The target was a DUF4258 domain-containing protein from Chloroflexota, possibly a single domain of the full protein.

Target sequence: MTRYTRHARSQMALRRISEAEVEEVLRRYHTHYKDRQDNDIYVGHPGGRRVKVVVAKHSEPPLIITAAD

Starting antibody Fv, numbered sequentially along each chain: VH: QVQLVQSGAEVKKPGSSVKVSCKASGGSFSDYTYSWVRQAPGQGLEWMGGIWHNVGTTNYAQKFQGRVTITADESTSTAYMELSSLRSEDTAVYYCARAKPQLDFALAIWGQGTMVTVSS VL: DIQMTQSPSTLSASVGDRVTITCRASRDVSIELAWYQQKPGKAPKLLIYLAYNLQSGVPSRFSGSGSGTEFTLTISSLQPDDFATYYCQQGDADSPNTFGGGTKVEIK

The two are predicted to dock like this:
Amino acid sequence: MTRYTRHARSQMALRRISEAEVEEVLRRYHTHYKDRQDNDIYVGHPGGRRVKVVVAKHSEPPLIITAAD
Amino acid sequence: QVQLVQSGAEVKKPGSSVKVSCKASGGSFSDYTYSWVRQAPGQGLEWMGGIWHNVGTTNYAQKFQGRVTITADESTSTAYMELSSLRSEDTAVYYCARAKPQLDFALAIWGQGTMVTVSS
Amino acid sequence: DIQMTQSPSTLSASVGDRVTITCRASRDVSIELAWYQQKPGKAPKLLIYLAYNLQSGVPSRFSGSGSGTEFTLTISSLQPDDFATYYCQQGDADSPNTFGGGTKVEIK
């Protein structure tokens, strides 16, 4: 089950990004790359808007650090 | 570089309150979580609570719920911790700490500590 | 609240030894775990965050591992500067943070 940091939940509430949208991005992304800390970044368009999801490296199940639009 | 500078040592009587300040100097105050951690002489670290300044949310350890109040004043770049109904077992060094960006539990920058002694 | 149990509470070691410290959480905290070093009279210093990540300025002989409920801090070759007390701390989003009881690393 996907886990969320406190920061991730705060950012999602602020930007009105649902957990369902995050999970859709993780299943159906068009872009994947790594940041400087080697975290995984996924970008997709759930419901037609851009959503970027940052997943902590070495997390299983995924730990979401932040999400942005 | 940011430094967290805390208010000076205090000697308090049982039943009173103490308010410790923590000023961010040489850098920004905003957009960070600040936590308070205490350490009784010869003992380990004890997390008391924290504040998310820009959303105004506080979270407290159950042990201190009802006795601790954590606040922040952006205009002075200062966080505060107030502990009420003091007892001798509250004698400790009180630290403030600032979390890493976007990772509110990982306390990257620490103040020098404030000794609070509770004695009759 | 989530209890964090460290072992051992005290450890005697010599310079050059490989040192391993264990931390157990009473509930699954994923990788939301940090390690701190503290020397007498000083504030704690962050070593490791998110179980694995080395904080800037921390020597590479320090490493972290684990997830869920069991975590380990390892010092690959103990140096004189490493005699200190070490604390783990969990950061679960749904709980107040808590520290372990500490592990004092002493010179043998």

All structures and binding outcomes described here were computed by a model, and none was measured.

The first variant combined light-chain S30L and A93V and was predicted to bind far worse than the starting design. S30, in CDR-L1, had only grazed target R3 and L63, whereas A93, in CDR-L3, had rested against target T5 and R6 and formed a backbone hydrogen bond with R6. The variant could not be placed reliably on the target, so its new contacts were unknown. Both replacements added bulk and may have crowded the interface, but their effects could not be separated. The starting design remained the working design.

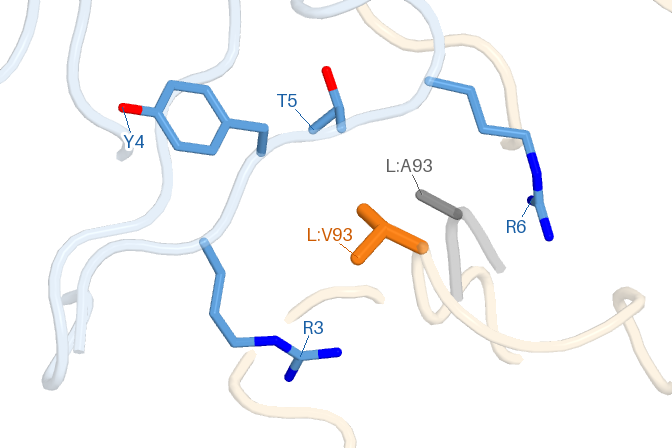
Light-chain A93V beside target R3, Y4, T5 and R6, with the old side chain in gray, the new one in orange and target residues in blue. Each close-up shows one of several predicted models, with close polar atoms joined by dashes; the discussion ignores those that don't recur across predictions.

Heavy-chain T57I, in CDR-H2, left predicted affinity about the same. Neither threonine nor isoleucine made a persistent contact with the target, so the added hydrophobic surface had no evident partner. A hydrogen bond between light-chain N53 and target K57 also disappeared, without apparent cost. The replacement was not kept.

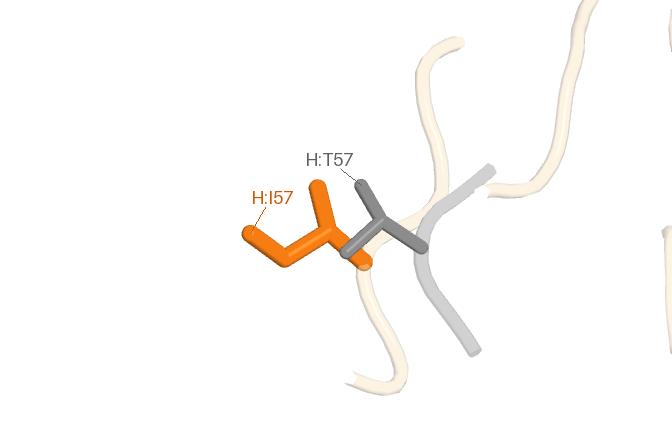
Heavy-chain T57I, with no target residue near enough to be drawn.

With heavy-chain D104G and light-chain D94R together, predicted affinity was much lower. D104, in CDR-H3, had lain against target R6 and formed a salt bridge with it, while D94, in CDR-L3, had been at the fringe of target R6 and R9. The model found no dependable binding arrangement for the variant. Removing one carboxylate and turning another into a cation plausibly spoiled the charge match with these helical arginines, although neither replacement was tested alone. Both were discarded.

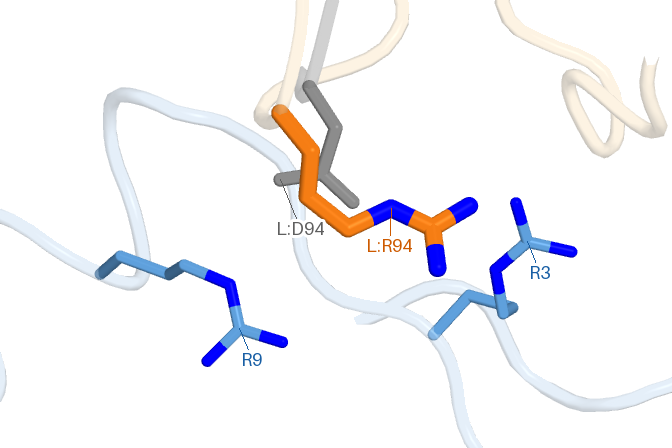
Light-chain D94R with target R3 and R9.

Light-chain D92K was predicted to be harmful. The CDR-L3 aspartate had formed a salt bridge with target R3, whereas the lysine made only a glancing contact with target R6. Charge reversal thus removed an ion pair and put a positive group near the target's arginines, which probably accounted for the loss. D92 was retained.

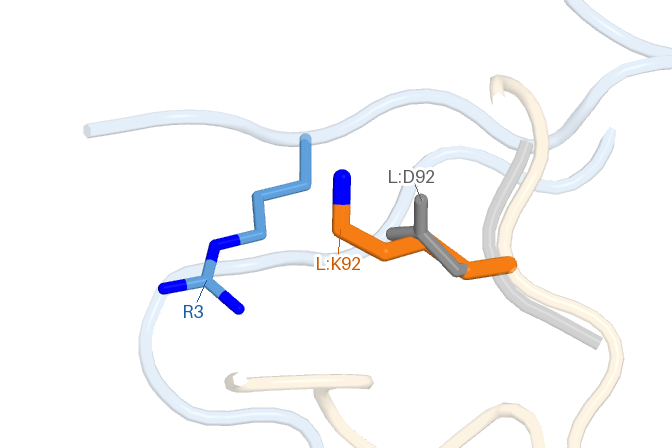
Light-chain D92K with target R3.

Light-chain Y49E was predicted to be harmless, though it brought no gain. This framework tyrosine had only brushed target Q37, and the glutamate had no lasting contact with the target. Little direct interaction appeared to be at stake in this design, and the replacement was not carried forward.

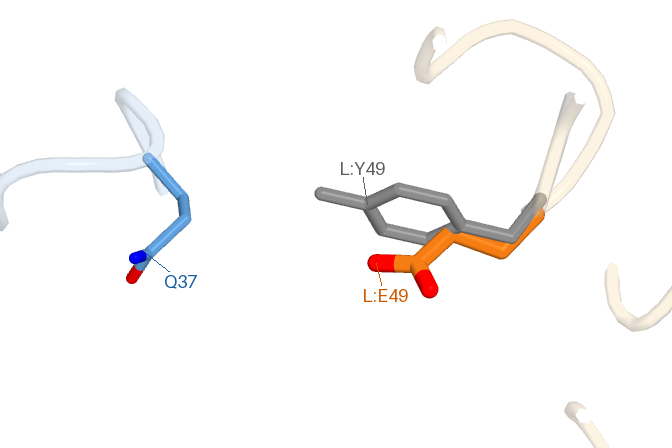
Light-chain Y49E with target Q37.

Predicted affinity was lower with light-chain V29L, in CDR-L1. Valine and leucine both made only marginal contact with target R3, but the neighboring light-chain D28 lost its salt bridge to that arginine. The effect therefore seemed indirect: position 29 may support the loop that presents D28, and a longer side chain with different branching may have shifted it. The working design kept V29.

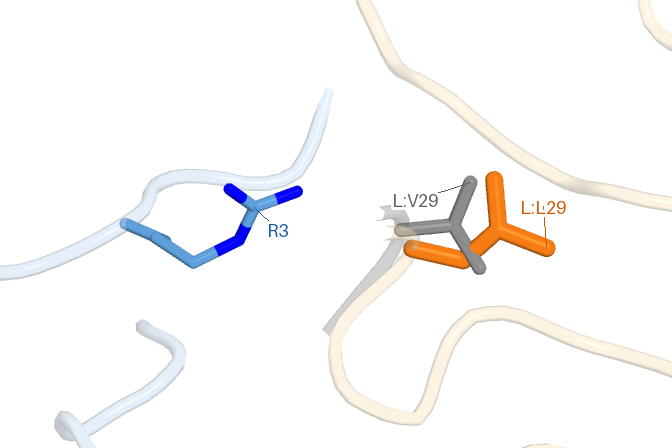
Light-chain V29L with target R3.

Light-chain S30E was expected to reduce affinity sharply. The serine had sat at the edge of target R3 and L63, and the glutamate variant gave no trustworthy model of the complex. An acid near R3 might have seemed complementary, but it was also larger than serine and would have brought a charge close to the hydrophobic L63. Limited room was one possible explanation, consistent with the earlier variant containing S30L. The replacement was dropped.

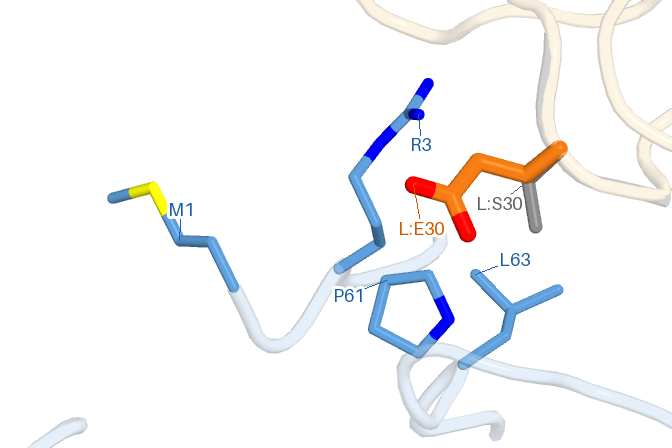
Light-chain S30E, laid onto the earlier design's pose, with target M1, R3, P61 and L63.

A variant carrying light-chain S30Q and D92K was predicted to bind much worse. It altered both the serine bordering target R3 and L63 and the aspartate paired with R3, and its position on the target could not be established. D92K alone had caused a smaller predicted loss, which suggested that glutamine added to the damage. Leucine, glutamate and glutamine at position 30 had thus each appeared in a variant with a large predicted loss, pointing to a preference for a small residue, although only glutamate was tested by itself. Neither replacement was kept.

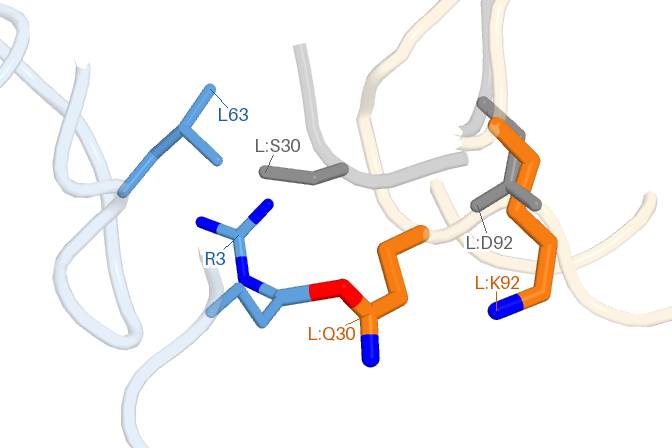
Light-chain S30Q and D92K with target R3 and L63.

Light-chain I31N, in CDR-L1, was predicted to be very harmful. The isoleucine had made a nonpolar contact with L63, on a target strand, and no reliable complex was obtained with asparagine. A polar amide is costly to bury without hydrogen-bonding partners, so the result suggested that this position needed a hydrophobic side chain. The working design was unchanged.

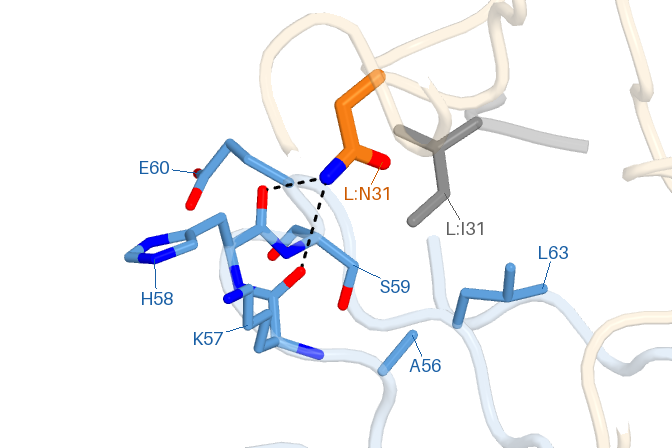
Light-chain I31N with target A56, K57, H58, S59, E60 and L63.

The light-chain V29N variant was likewise predicted to bind far worse. Valine had scarcely reached target R3, yet with asparagine the model could no longer settle on a binding mode. So slight a contact did not explain so large a change. Together with V29L, the result suggested that both the shape and the nonpolar character of valine helped to hold CDR-L1 in place, and V29 was again retained.

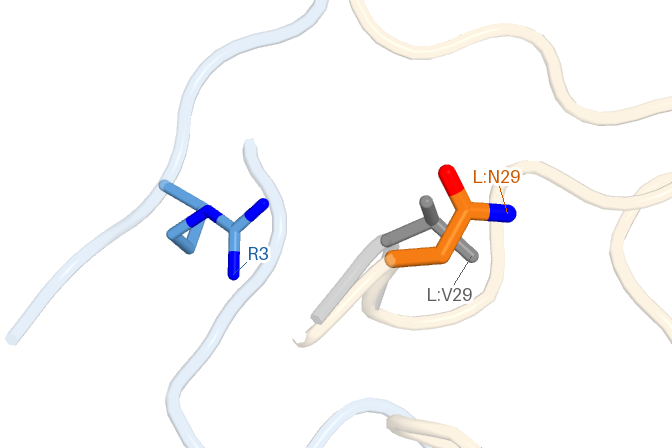
Light-chain V29N, laid onto the earlier design's pose, with target R3.

Heavy-chain N59D, in CDR-H2, made no appreciable difference to predicted affinity. The aspartate turned a faint contact with target R6 into a salt bridge, but heavy-chain D104 lost both its packing and its salt bridge with the same arginine. R6 appeared to have exchanged one acidic partner for another with no net benefit. The replacement was not adopted.

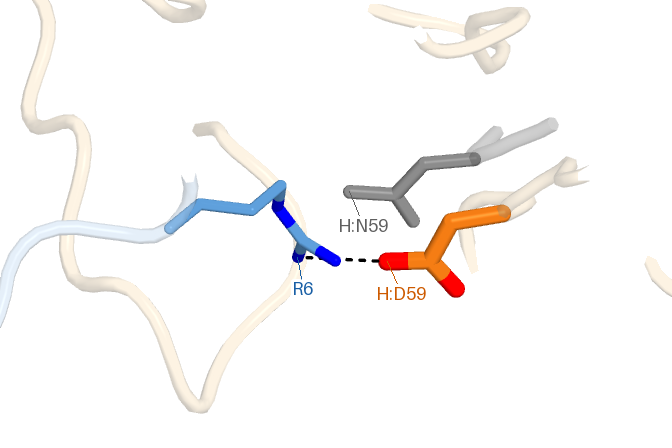
Heavy-chain N59D with target R6.

For light-chain D94E, predicted affinity was essentially unchanged. The aspartate had only skirted target R6 and R9, whereas the longer glutamate reached R9 and formed a salt bridge. Water competes strongly for ion pairs at the rim of an interface, which may explain why the new interaction added so little. The working design kept D94.

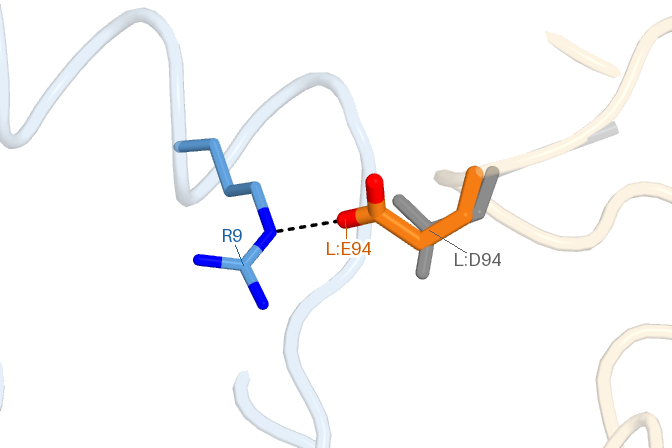
Light-chain D94E with target R9.

Light-chain S95N, in CDR-L3, was predicted to bind about as well as the working design. Serine had made minimal contact with target R6, and the asparagine variant showed a backbone hydrogen bond to it. A backbone interaction does not require a particular side chain, so this may have reflected a small adjustment of the loop. The replacement was set aside.

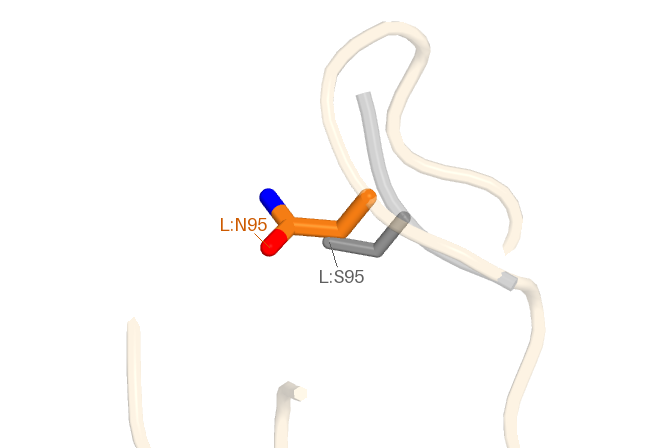
Light-chain S95N, with no target residue within drawing range.

Light-chain N53S, in CDR-L2, was expected to enhance affinity. The asparagine had formed a hydrogen bond with target K57, whereas the serine only just reached that residue. The contacts did not explain the gain, although the heavy-chain T57I variant had already suggested that this bond was dispensable. A smaller side chain may have let CDR-L2 sit more comfortably against the target loop. This variant became the working design.

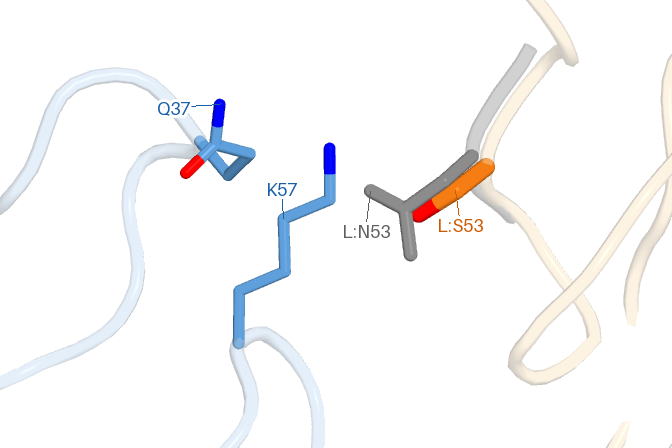
Light-chain N53S with target Q37 and K57.

Adding light-chain I31L and E32L, both in CDR-L1, gave a variant whose predicted affinity was higher than that of the N53S design. In that design, I31 had lain against target S59 and L63, and E32 against target T5 and L63. Afterward, L31 contacted S59, L32 contacted L63, and light-chain S30 had come to rest against target R3. Position 31 stayed hydrophobic, unlike in I31N, while position 32 offered L63 a nonpolar partner in place of a carboxylate. Better hydrophobic matching was a plausible cause, but neither replacement could be credited individually. Both joined N53S in the working design.

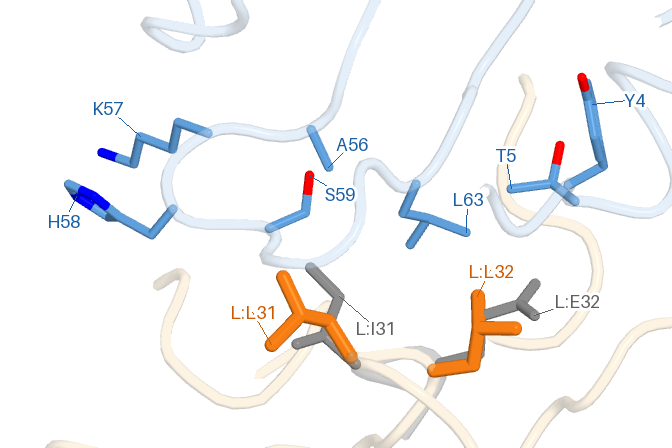
Light-chain I31L and E32L with target Y4, T5, A56, K57, H58, S59 and L63.

Light-chain N97D, in CDR-L3, was predicted to be neither helpful nor harmful. In the working design, the asparagine had formed a hydrogen bond with target R6, and the aspartate converted this into a salt bridge. As with heavy-chain N59D, offering R6 another acid brought no advantage, perhaps because the arginine was already well supplied with partners. N97 was kept.

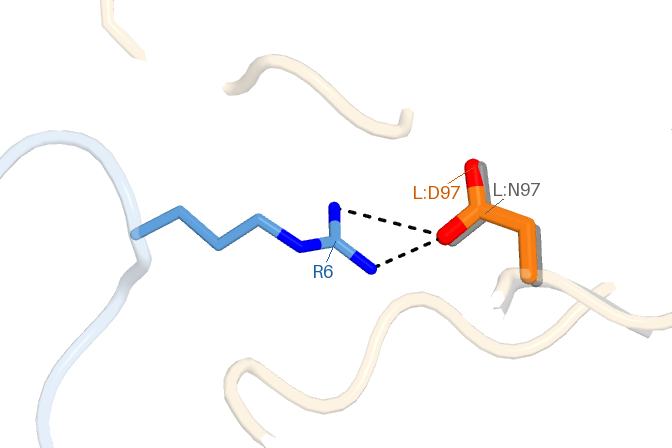
Light-chain N97D with target R6.

The light-chain Y52R variant was predicted to bind better. The CDR-L2 tyrosine had lain against target K57 and H58 and formed a hydrogen bond with the K57 backbone. Arginine gave up that packing and instead bonded to the backbone of H58. Its long, flexible side chain may have reached the loop backbone with better geometry, though the contacts alone did not show why the exchange was favorable. In contrast to light-chain D92K, this positive charge was introduced beside a part of the target other than the R3 and R6 patch. Y52R was added to the working design.

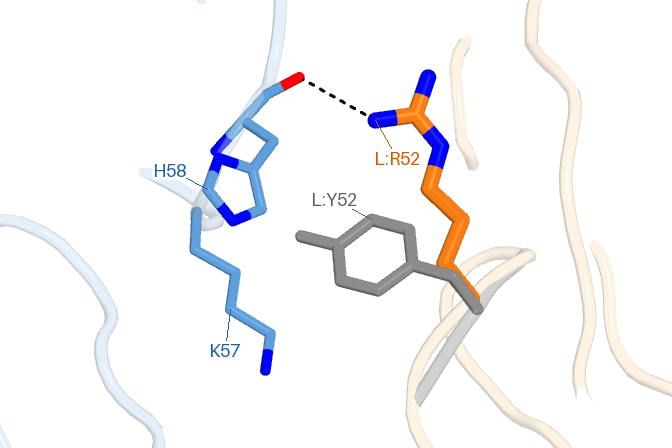
Light-chain Y52R with target K57 and H58.

When light-chain Y49E was tried again, now in the updated working design, it was expected to reduce affinity. As before, tyrosine's slight contact with target Q37 disappeared and glutamate made no stable contact in its place. This time, light-chain N97 also lost its hydrogen bond to target R6. The earlier tolerance therefore seemed to depend on the surrounding sequence, and the replacement may have disturbed a fit that arose only with the intervening changes. Y49 was retained.

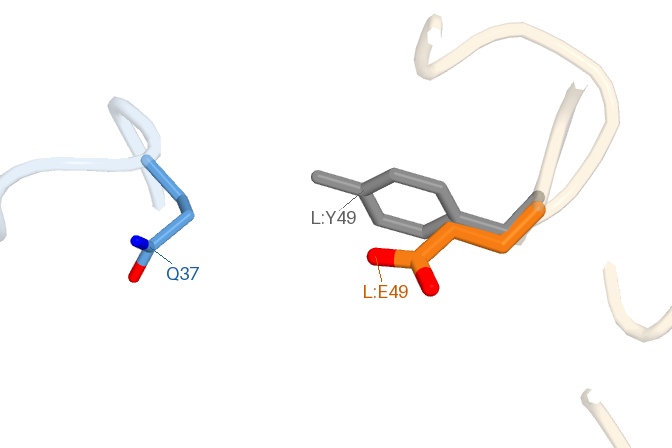
Light-chain Y49E in the updated design, with target Q37.

The best design overall carried light-chain I31L, E32L, Y52R and N53S, with the heavy chain unchanged. It was predicted to bind far better than the starting design, and its modelled interface was of moderate confidence.

Final design: VH: QVQLVQSGAEVKKPGSSVKVSCKASGGSFSDYTYSWVRQAPGQGLEWMGGIWHNVGTTNYAQKFQGRVTITADESTSTAYMELSSLRSEDTAVYYCARAKPQLDFALAIWGQGTMVTVSS VL: DIQMTQSPSTLSASVGDRVTITCRASRDVSLLLAWYQQKPGKAPKLLIYLARSLQSGVPSRFSGSGSGTEFTLTISSLQPDDFATYYCQQGDADSPNTFGGGTKVEIK

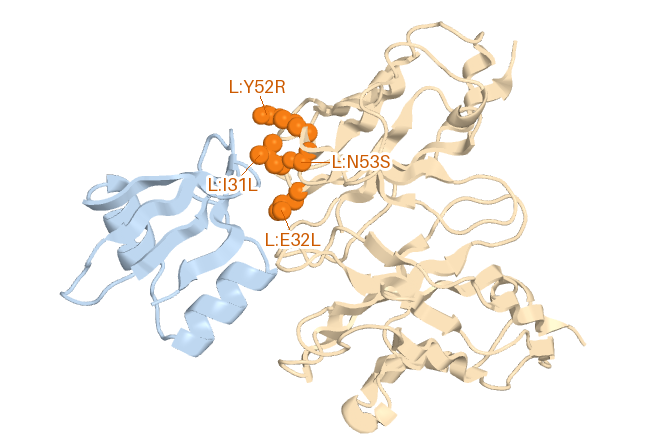
The whole final complex, with the target in pale blue, the binder in pale orange and the side chains that differ from the start as orange spheres.

Taken together, the predictions favored a binder that met the target's arginines with acidic and polar groups. Target R3 was paired with light-chain D28 and D92, target R9 with light-chain D94, and target R6 with heavy-chain D104. R6 was further held by heavy-chain W52, light-chain N97 and backbone hydrogen bonds along CDR-L3, where light-chain A93 also lay against target T5. Heavy-chain Q102 covered target H7 and I65, although neither it nor W52 was varied. Additional salt bridges to R6 or R9 brought no predicted gain.

Around target L63 and the K57 to S59 loop, the predictions favored hydrophobic residues at light-chain 31 and 32, an arginine able to reach the target backbone at 52, and a small serine at 53. They also favored keeping valine at light-chain 29, a small residue at 30 and, in the improved design, tyrosine at 49. They disfavored adding bulk at light-chain 29 or 30, placing a polar amide at 29 or 31, and turning the acids that faced the target's arginines into basic residues.